# A nanobody against an XRE family transcriptional regulator

A tyrosine on one of the target's helices is the landmark of this site, in a patch it shares with a phenylalanine, leucines and an isoleucine. The target is an XRE family transcriptional regulator, or possibly one domain of it, and the binder is a nanobody. All structures here are computed, and every effect on binding is a prediction from the modelled interface rather than a measurement.

Target sequence: MQKLTKKQKLRKQELKPKTKLRKERKKHELTTVFMADLIGLKDRRQYEQKESGKAPFHDYEISIISNYFHKTESELFF

Starting nanobody: QVQLVESGGGLVQAGGSLRLSCAASRRTDRIVNMAWFRQAPGKEREFVAKINFALVTTTYGDSVKGRFTISRDKGKNTVYLQMDSLKPEDTAVYYCAASERMLASEREEDFLYWGQGTQVTVSS

This is the structural model for those sequences.
């Protein structure tokens, strides 16, 4: 098993499932395909990785999603 | 299917104000842009205003800049058109339109869903 880099260790500790975002998305019956398109991702699986905490959202992606739902970053991502 | 319902039209004197409302029927309709267009008798439908829900940007037709304001009811698929300093040439049927596209232009072809329209009449 290869030893994790400092970056990988920090990501594993701090990247968490975005359960508040998932709940809000499902409340509005929006698909992960729609969410991917909203933030400019080519594949719904890329969005699903971010929502499940396996990849980070970029700051502009967070901004677009927060605007769309009219909710704060804390209400959706943290 | 998305259904758009406009309200707030009516008769008003020149210099007056009106506020139009448009509501989409369902939250699940994946609306990103909403817009107002208008059509006066014997004329082509023209763009009035547009708001992008995700980028929080607004766009206005040249003839209404500074007099009209489009806004979104917070987190809803409901928009308003505040029309101030109304002129007789603003008389038209006003249509609400919606698009699921992130990058919708001011052209009516970019809007998939349309309301039935509400009459605005501005008397001199």
């Amino acid at each position: 098993m290869q030893k994790l880099t400092k970056k990988q260790k920090l990501r594993k500790q701090e990247l968490k499932p975005k359960t508040k975002l998932r709940k809000e998305r499902k409340k509005h019956e929006l698909t992960t395909v729609f969410m991917a398109d909203l933030i400019g991702l080519k594949d719904r699986r890329q969005y699903e990785q971010k929502e499940s905490g396996k990849a980070p959202f970029h700051d502009y992606e967070i901004s677009i999603i927060s605007n769309y739902f009219h909710k704060t970053e804390s209400e959706l991502f943290f | 299917q998305v259904q758009l319902v406009e309200s707030g039209g009516g008769l008003v004197q020149a210099g007056g104000s009106l506020r139009l409302s448009c509501a989409a029927s369902r939250r699940t309709d994946r609306i990103v842009n909403m817009a107002w267009f208008r059509q006066a008798p014997g004329k082509e439908r023209e763009f009035v205003a547009k708001i992008n829900f995700a980028l929080v940007t607004t766009t206005y037709g040249d003839s209404v800049k500074g007099r009209f304001t489009i806004s979104r009811d917070k987190g809803k698929n409901t928009v308003y058109l505040q029309m101030d300093s109304l002129k007789p040439e603003d008389t038209a049927v006003y249509y609400c339109a919606a698009s699921e596209r992130m990058l919708a232009s001011e052209r009516e072809e970019d809007f998939l869903y349309w309301g039935q329209g509400t009459q605005v009449t501005v008397s001199s």

Residues are numbered sequentially along each chain, without an antibody scheme. At the start, that tyrosine, the target's Y68, lies against the binder's F53 and A54 and hydrogen-bonds with its I31 and framework R72. Each step alters the baseline, meaning the best design so far, and every change is to the binder.

## CDR1 and CDR2 along the target's helices

Is the R30M variant going to bind the target worse? Yes, it is predicted to. In CDR1, R30 rests against the target's L30 and F34. Methionine keeps a long, flexible chain without the charge, yet this variant finds no reliable placement. The old contacts do not explain why.

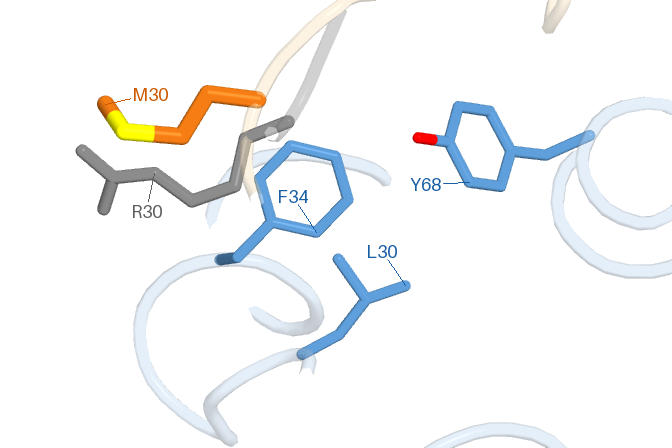
R30M near the target's L30, F34 and Y68, with the old side chain in gray, the new one in orange and target residues in blue. Only one of the repeated predictions is pictured each time, with dashes for its possible hydrogen bonds; only those that persist from model to model count as bonds in the text.

Is L55W likely to be harmful to binding? Yes, the prediction is much worse. L55 in CDR2 leans on the target's I64, while the tryptophan variant has no dependable pose. A rigid double ring may be too bulky for a spot that suits leucine.

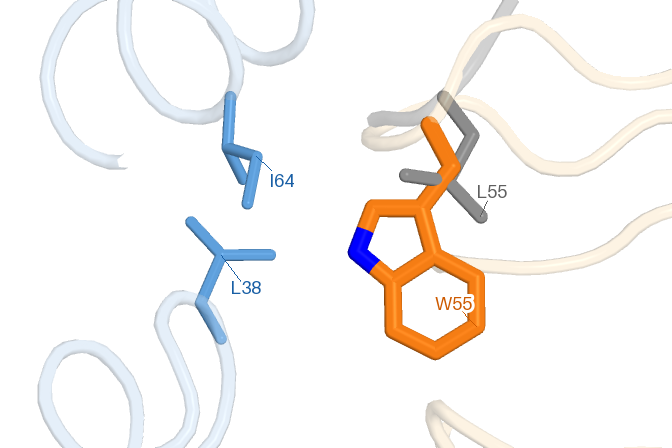
L55W beside the target's L38 and I64.

If the baseline acquires R30K and A54P together, which way does binding move? Far downward, most likely, and the modelled complex becomes uncertain. Lysine shortens the CDR1 side chain that meets the target's L30 and F34. In CDR2, A54 touches the target's Y68 and makes a backbone hydrogen bond to N67. Proline restricts the backbone and removes its NH, which could disturb this arrangement, but neither change can be blamed separately.

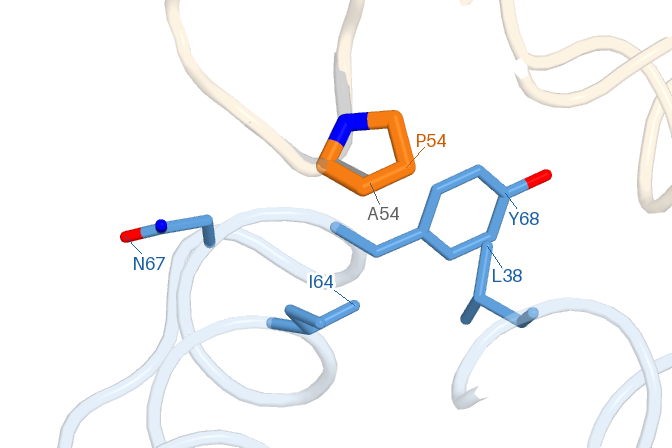
A54P laid onto the earlier design's pose, with the target's L38, I64, N67 and Y68.

Does V32A weaken binding? No, it is predicted to strengthen it. V32 in CDR1 touches the target's F34 and L38, and alanine keeps only F34. Meanwhile, M102 in CDR3 gains packing and a backbone hydrogen bond with the target's D37. The smaller side chain may let the loops settle differently against that helix. V32A joins the baseline.

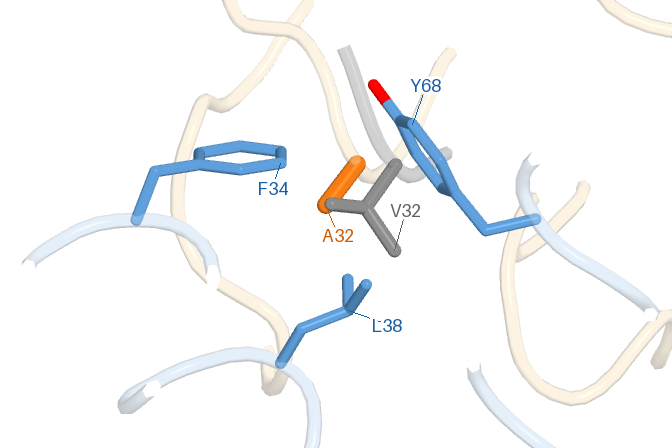
V32A with the target's F34, L38 and Y68.

Is F53D likely to hurt? Yes, severely, by the prediction. F53 in CDR2 sets its ring against the target's Y68, and with aspartate no convincing complex emerges. A short, charged group is probably a poor substitute for that nonpolar surface.

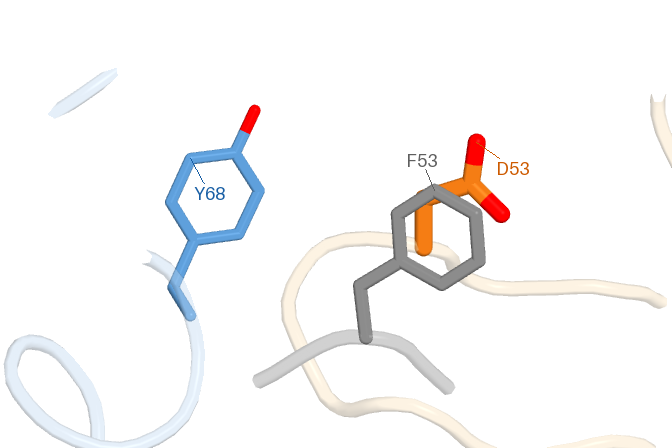
F53D next to the target's Y68.

Suppose the baseline takes F53W instead: where does binding go? Sharply down, most likely. Tryptophan is still aromatic, but the packing on the target's Y68 gives way to an uncertain pose. The position seems to need a particular size and shape as well as a ring.

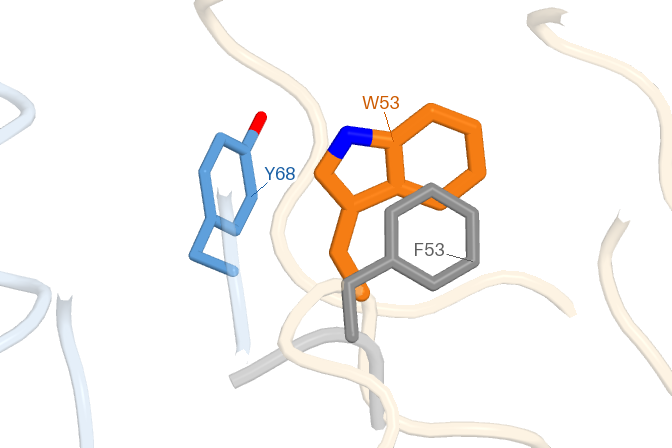
F53W laid onto the earlier design's pose, beside the target's Y68.

## CDR3 and the neighbors of the target's Y68

Will the R101N variant bind worse? Yes, far worse in the prediction, with no trustworthy placement. R101 in CDR3 only grazes the target's D37, so direct contact explains little. Arginine's charge and reach may matter near that acidic residue, or it may support its own loop.

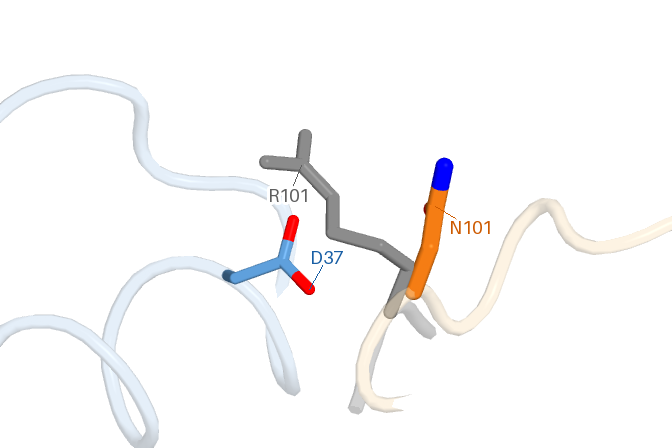
R101N laid onto the earlier design's pose, near the target's D37.

Is M102L likely to be harmful? Yes, a large loss is predicted. In the baseline, this CDR3 methionine lies against the target's D37 and L38, with its backbone bonded to D37. Leucine is also hydrophobic, but yields no clear binding mode. Its branched shape may not fit where the slender methionine does.

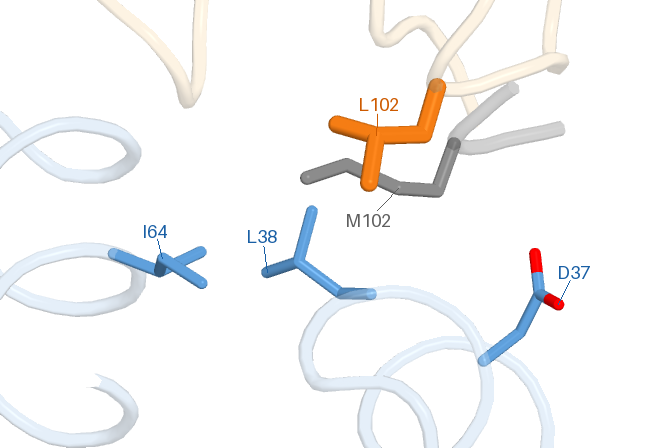
M102L with the target's D37, L38 and I64.

With I31L added, which direction does binding take? Downward, most likely. Both residues make the same backbone hydrogen bond from CDR1 to the target's Y68, so the contacts do not account for the loss. Moving the side chain's branch point might alter how the loop is supported.

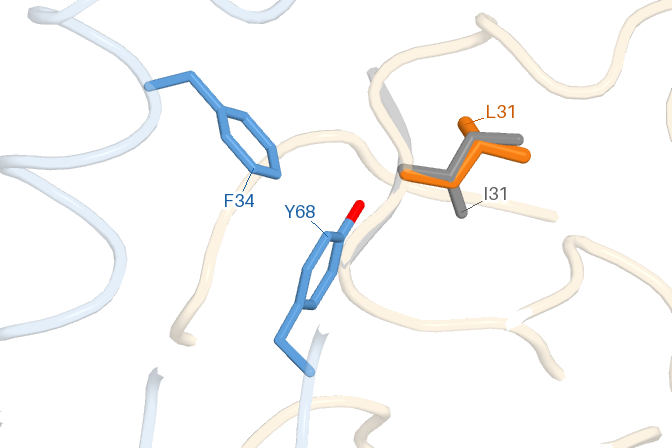
I31L near the target's F34 and Y68.

Is a variant with both F53L and E100M going to bind worse? Yes, much worse as modelled, and its pose is unresolved. Leucine removes the CDR2 ring that meets the target's Y68. Methionine removes a charge from CDR3, where E100 just brushes the target's F34 and D37. The result fits a need for phenylalanine at 53, though either change could be responsible.

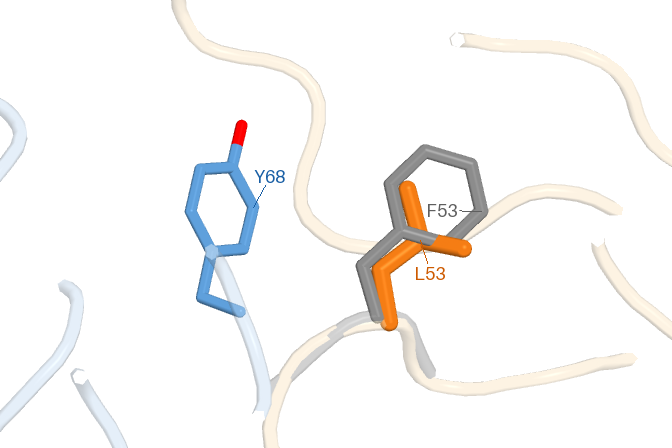
F53L beside the target's Y68.

Is F111Y likely to damage binding? Yes, and the predicted drop is large. Neither residue at this CDR3 position keeps a steady hold on the target, so the interface offers no explanation. The added hydroxyl might upset packing within the nanobody.

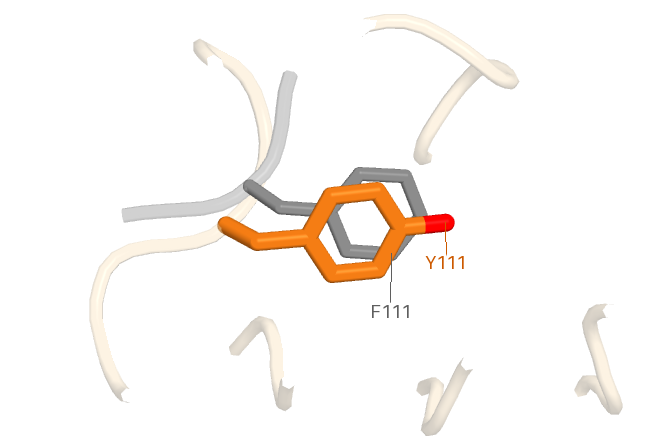
F111Y, with no target residue close enough to be drawn.

## CDR1 at the target's loop, and the other CDRs

If the baseline gains R30M and S105G together, how does binding move? Upward, most likely. M30 retains arginine's contacts with the target's L30 and F34 and adds T31, while the binder's A54 loses its packing on Y68. Position 105 in CDR3 has no lasting target contact as either residue, though glycine could allow a different loop shape. R30M alone was unfavorable on the starting design, and this step cannot divide the credit. Both changes enter the baseline.

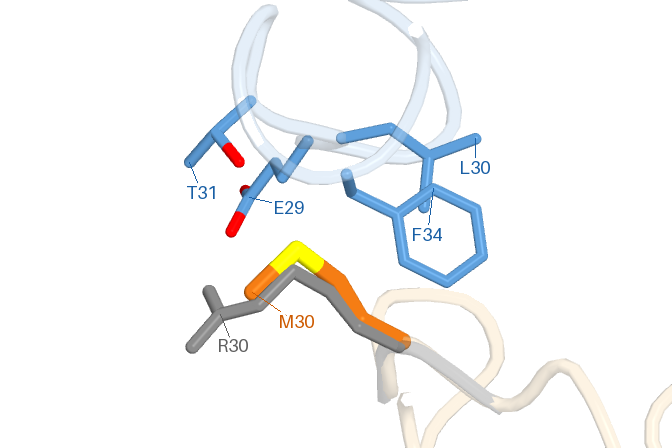
R30M with the target's E29, L30, T31 and F34.

Does the pair T28N and F53N make a poorer binder? Yes, a far poorer one is predicted, with no settled pose. T28 in CDR1 sits against the target's H28 and E29, and F53 against Y68. Trading the ring for a small polar amide is a plausible cause, given the other results at 53, but T28N may contribute.

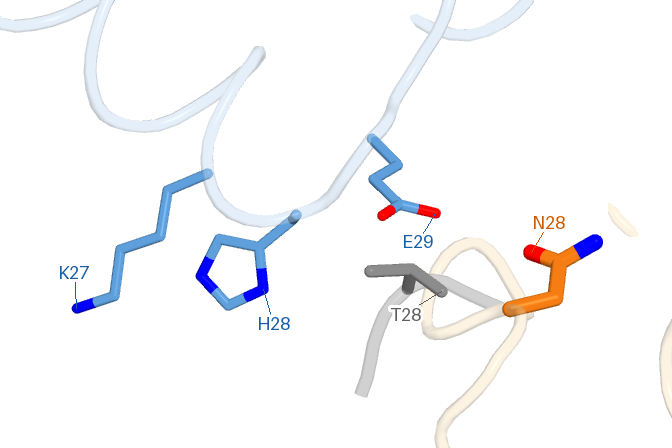
T28N near the target's K27, H28 and E29.

Are R27Q and V56I together likely to be harmful? Yes, the computed loss is large and the docking uncertain. R27 in CDR1 only skims the target's K27 and H28, while V56 in CDR2 rests on N67. One change removes a charge and the other adds bulk, and their effects cannot be separated.

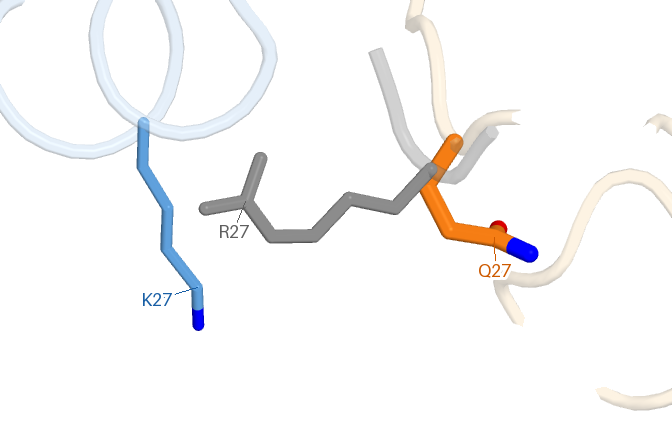
R27Q laid onto the earlier design's pose, beside the target's K27.

Where would R101S send binding? Steeply downward, most likely. In this baseline R101 lies against the target's D37, whereas the serine variant cannot be placed with confidence. Like asparagine, serine lacks both the length and the charge of arginine.

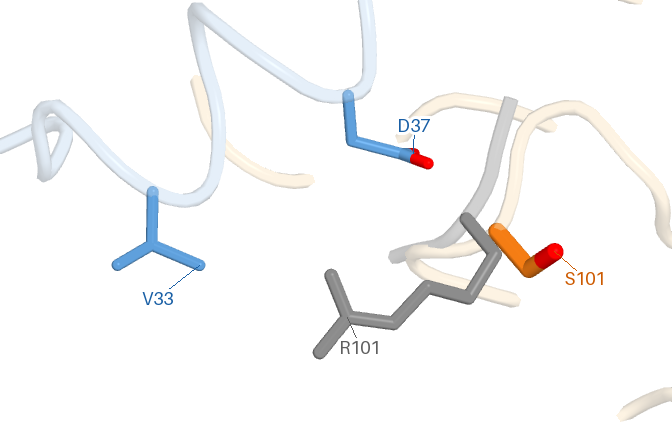
R101S laid onto the earlier design's pose, with the target's V33 and D37.

Is the T28S variant going to bind worse? No, it is predicted to bind about equally. Serine keeps the contact with the target's E29 and gives up H28, suggesting that threonine's methyl group adds little here. The baseline retains T28.

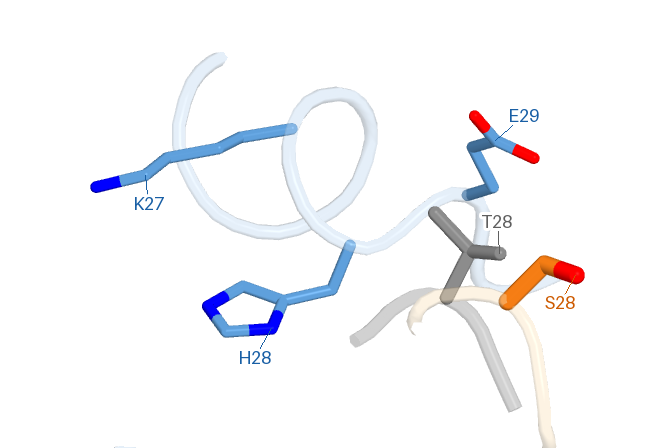
T28S with the target's K27, H28 and E29.

Is the reversal M30R likely to be harmful? No, it is likely neutral. Arginine again lies on the target's L30 and F34, without methionine's contact to T31. Since the design does about as well with G105 and the original arginine, the earlier gain probably owes more to S105G. The baseline keeps M30.

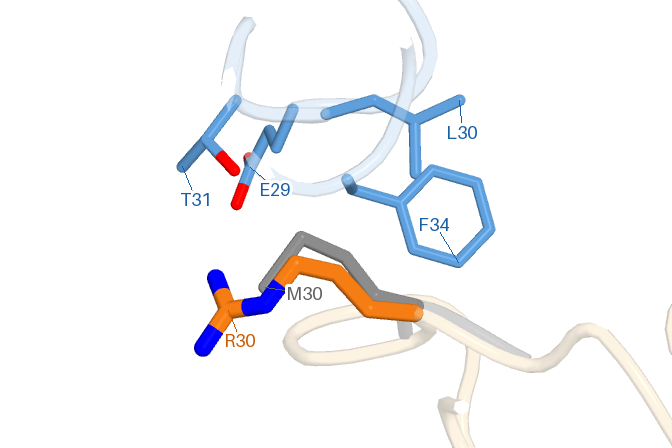
M30R with the target's E29, L30, T31 and F34.

If the baseline acquires R101K, which way does binding move? Far downward, most likely. Lysine preserves the positive charge, yet the pose that holds R101 against the target's D37 is no longer reliably found. Charge alone seems insufficient, and arginine's longer reach or flat guanidinium group may be what counts.

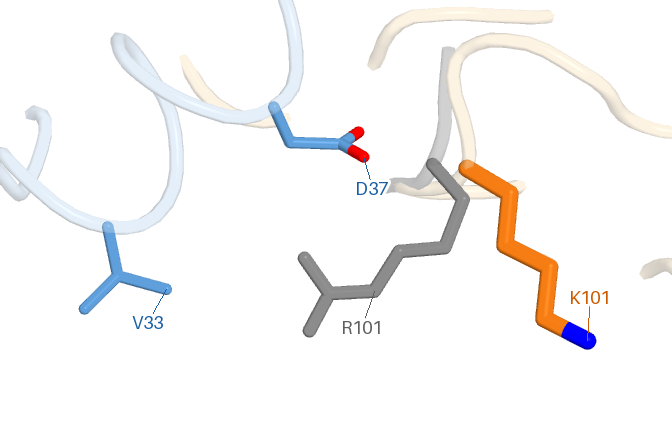
R101K laid onto the earlier design's pose, with the target's V33 and D37.

Will the D29S variant bind worse? No, it is predicted to bind better. D29 in CDR1 has no consistent target contact, and serine only lightly touches the target's L30 and Y68. Such faint contacts explain little, though removing a negative charge near the target's E29 could help. D29S is carried forward.

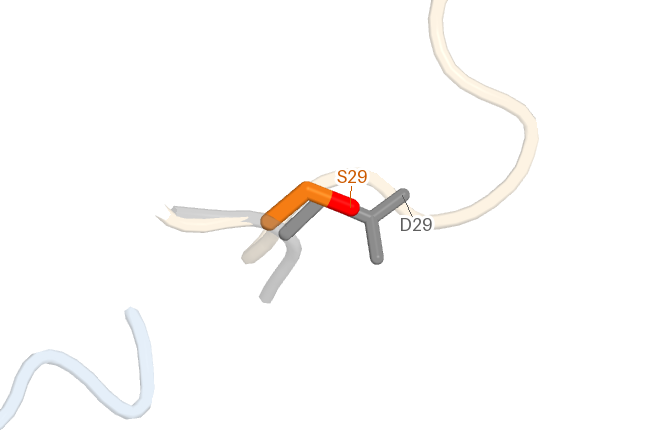
D29S, with no target residue close enough to be drawn.

## What this target wants

The best design combines D29S, R30M, V32A and S105G. It is predicted to bind far better than the starting nanobody, and its modelled interface is confident.

Final nanobody: QVQLVESGGGLVQAGGSLRLSCAASRRTSMIANMAWFRQAPGKEREFVAKINFALVTTTYGDSVKGRFTISRDKGKNTVYLQMDSLKPEDTAVYYCAASERMLAGEREEDFLYWGQGTQVTVSS

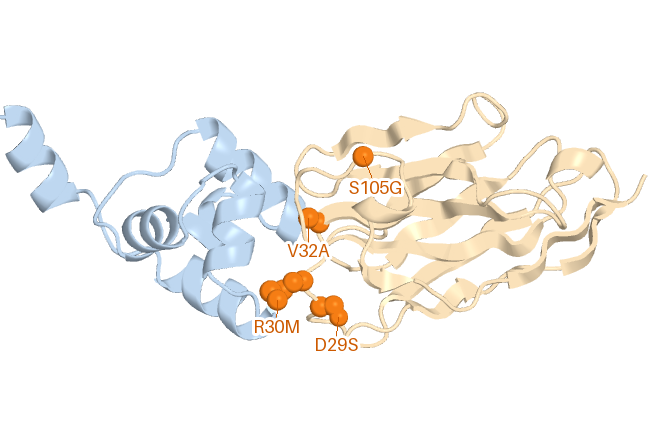
The final complex, with the target in pale blue, the binder in pale orange and the side chains that differ from the start as orange spheres.

The predictions favor a binder that surrounds the target's Y68, with phenylalanine at 53 against it, a hydrogen bond from the backbone of I31, and another from R72 to the tyrosine's backbone. Over the target's F34, they favor a small alanine at 32 and a long side chain at 30, where methionine and arginine do about equally in the presence of G105. At the target's D37 and L38, they favor arginine at 101 and methionine at 102, whose backbone bonds to D37.

Around this core, the binder's A54 meets the target's L38, V56 meets N67 and K74 meets H70. The binder's T28 hydrogen-bonds to the target's E29, and serine appears tolerable at that position. Serine at 29 and probably glycine at 105 help despite little or no contact.

The predictions argue against extra bulk at 55 and against the replacements tried at 53, 101 and 102. They also warn against assuming that a similar side chain is safe, since I31L, R101K, M102L and even F111Y, which has no steady target contact, all lower the expected binding.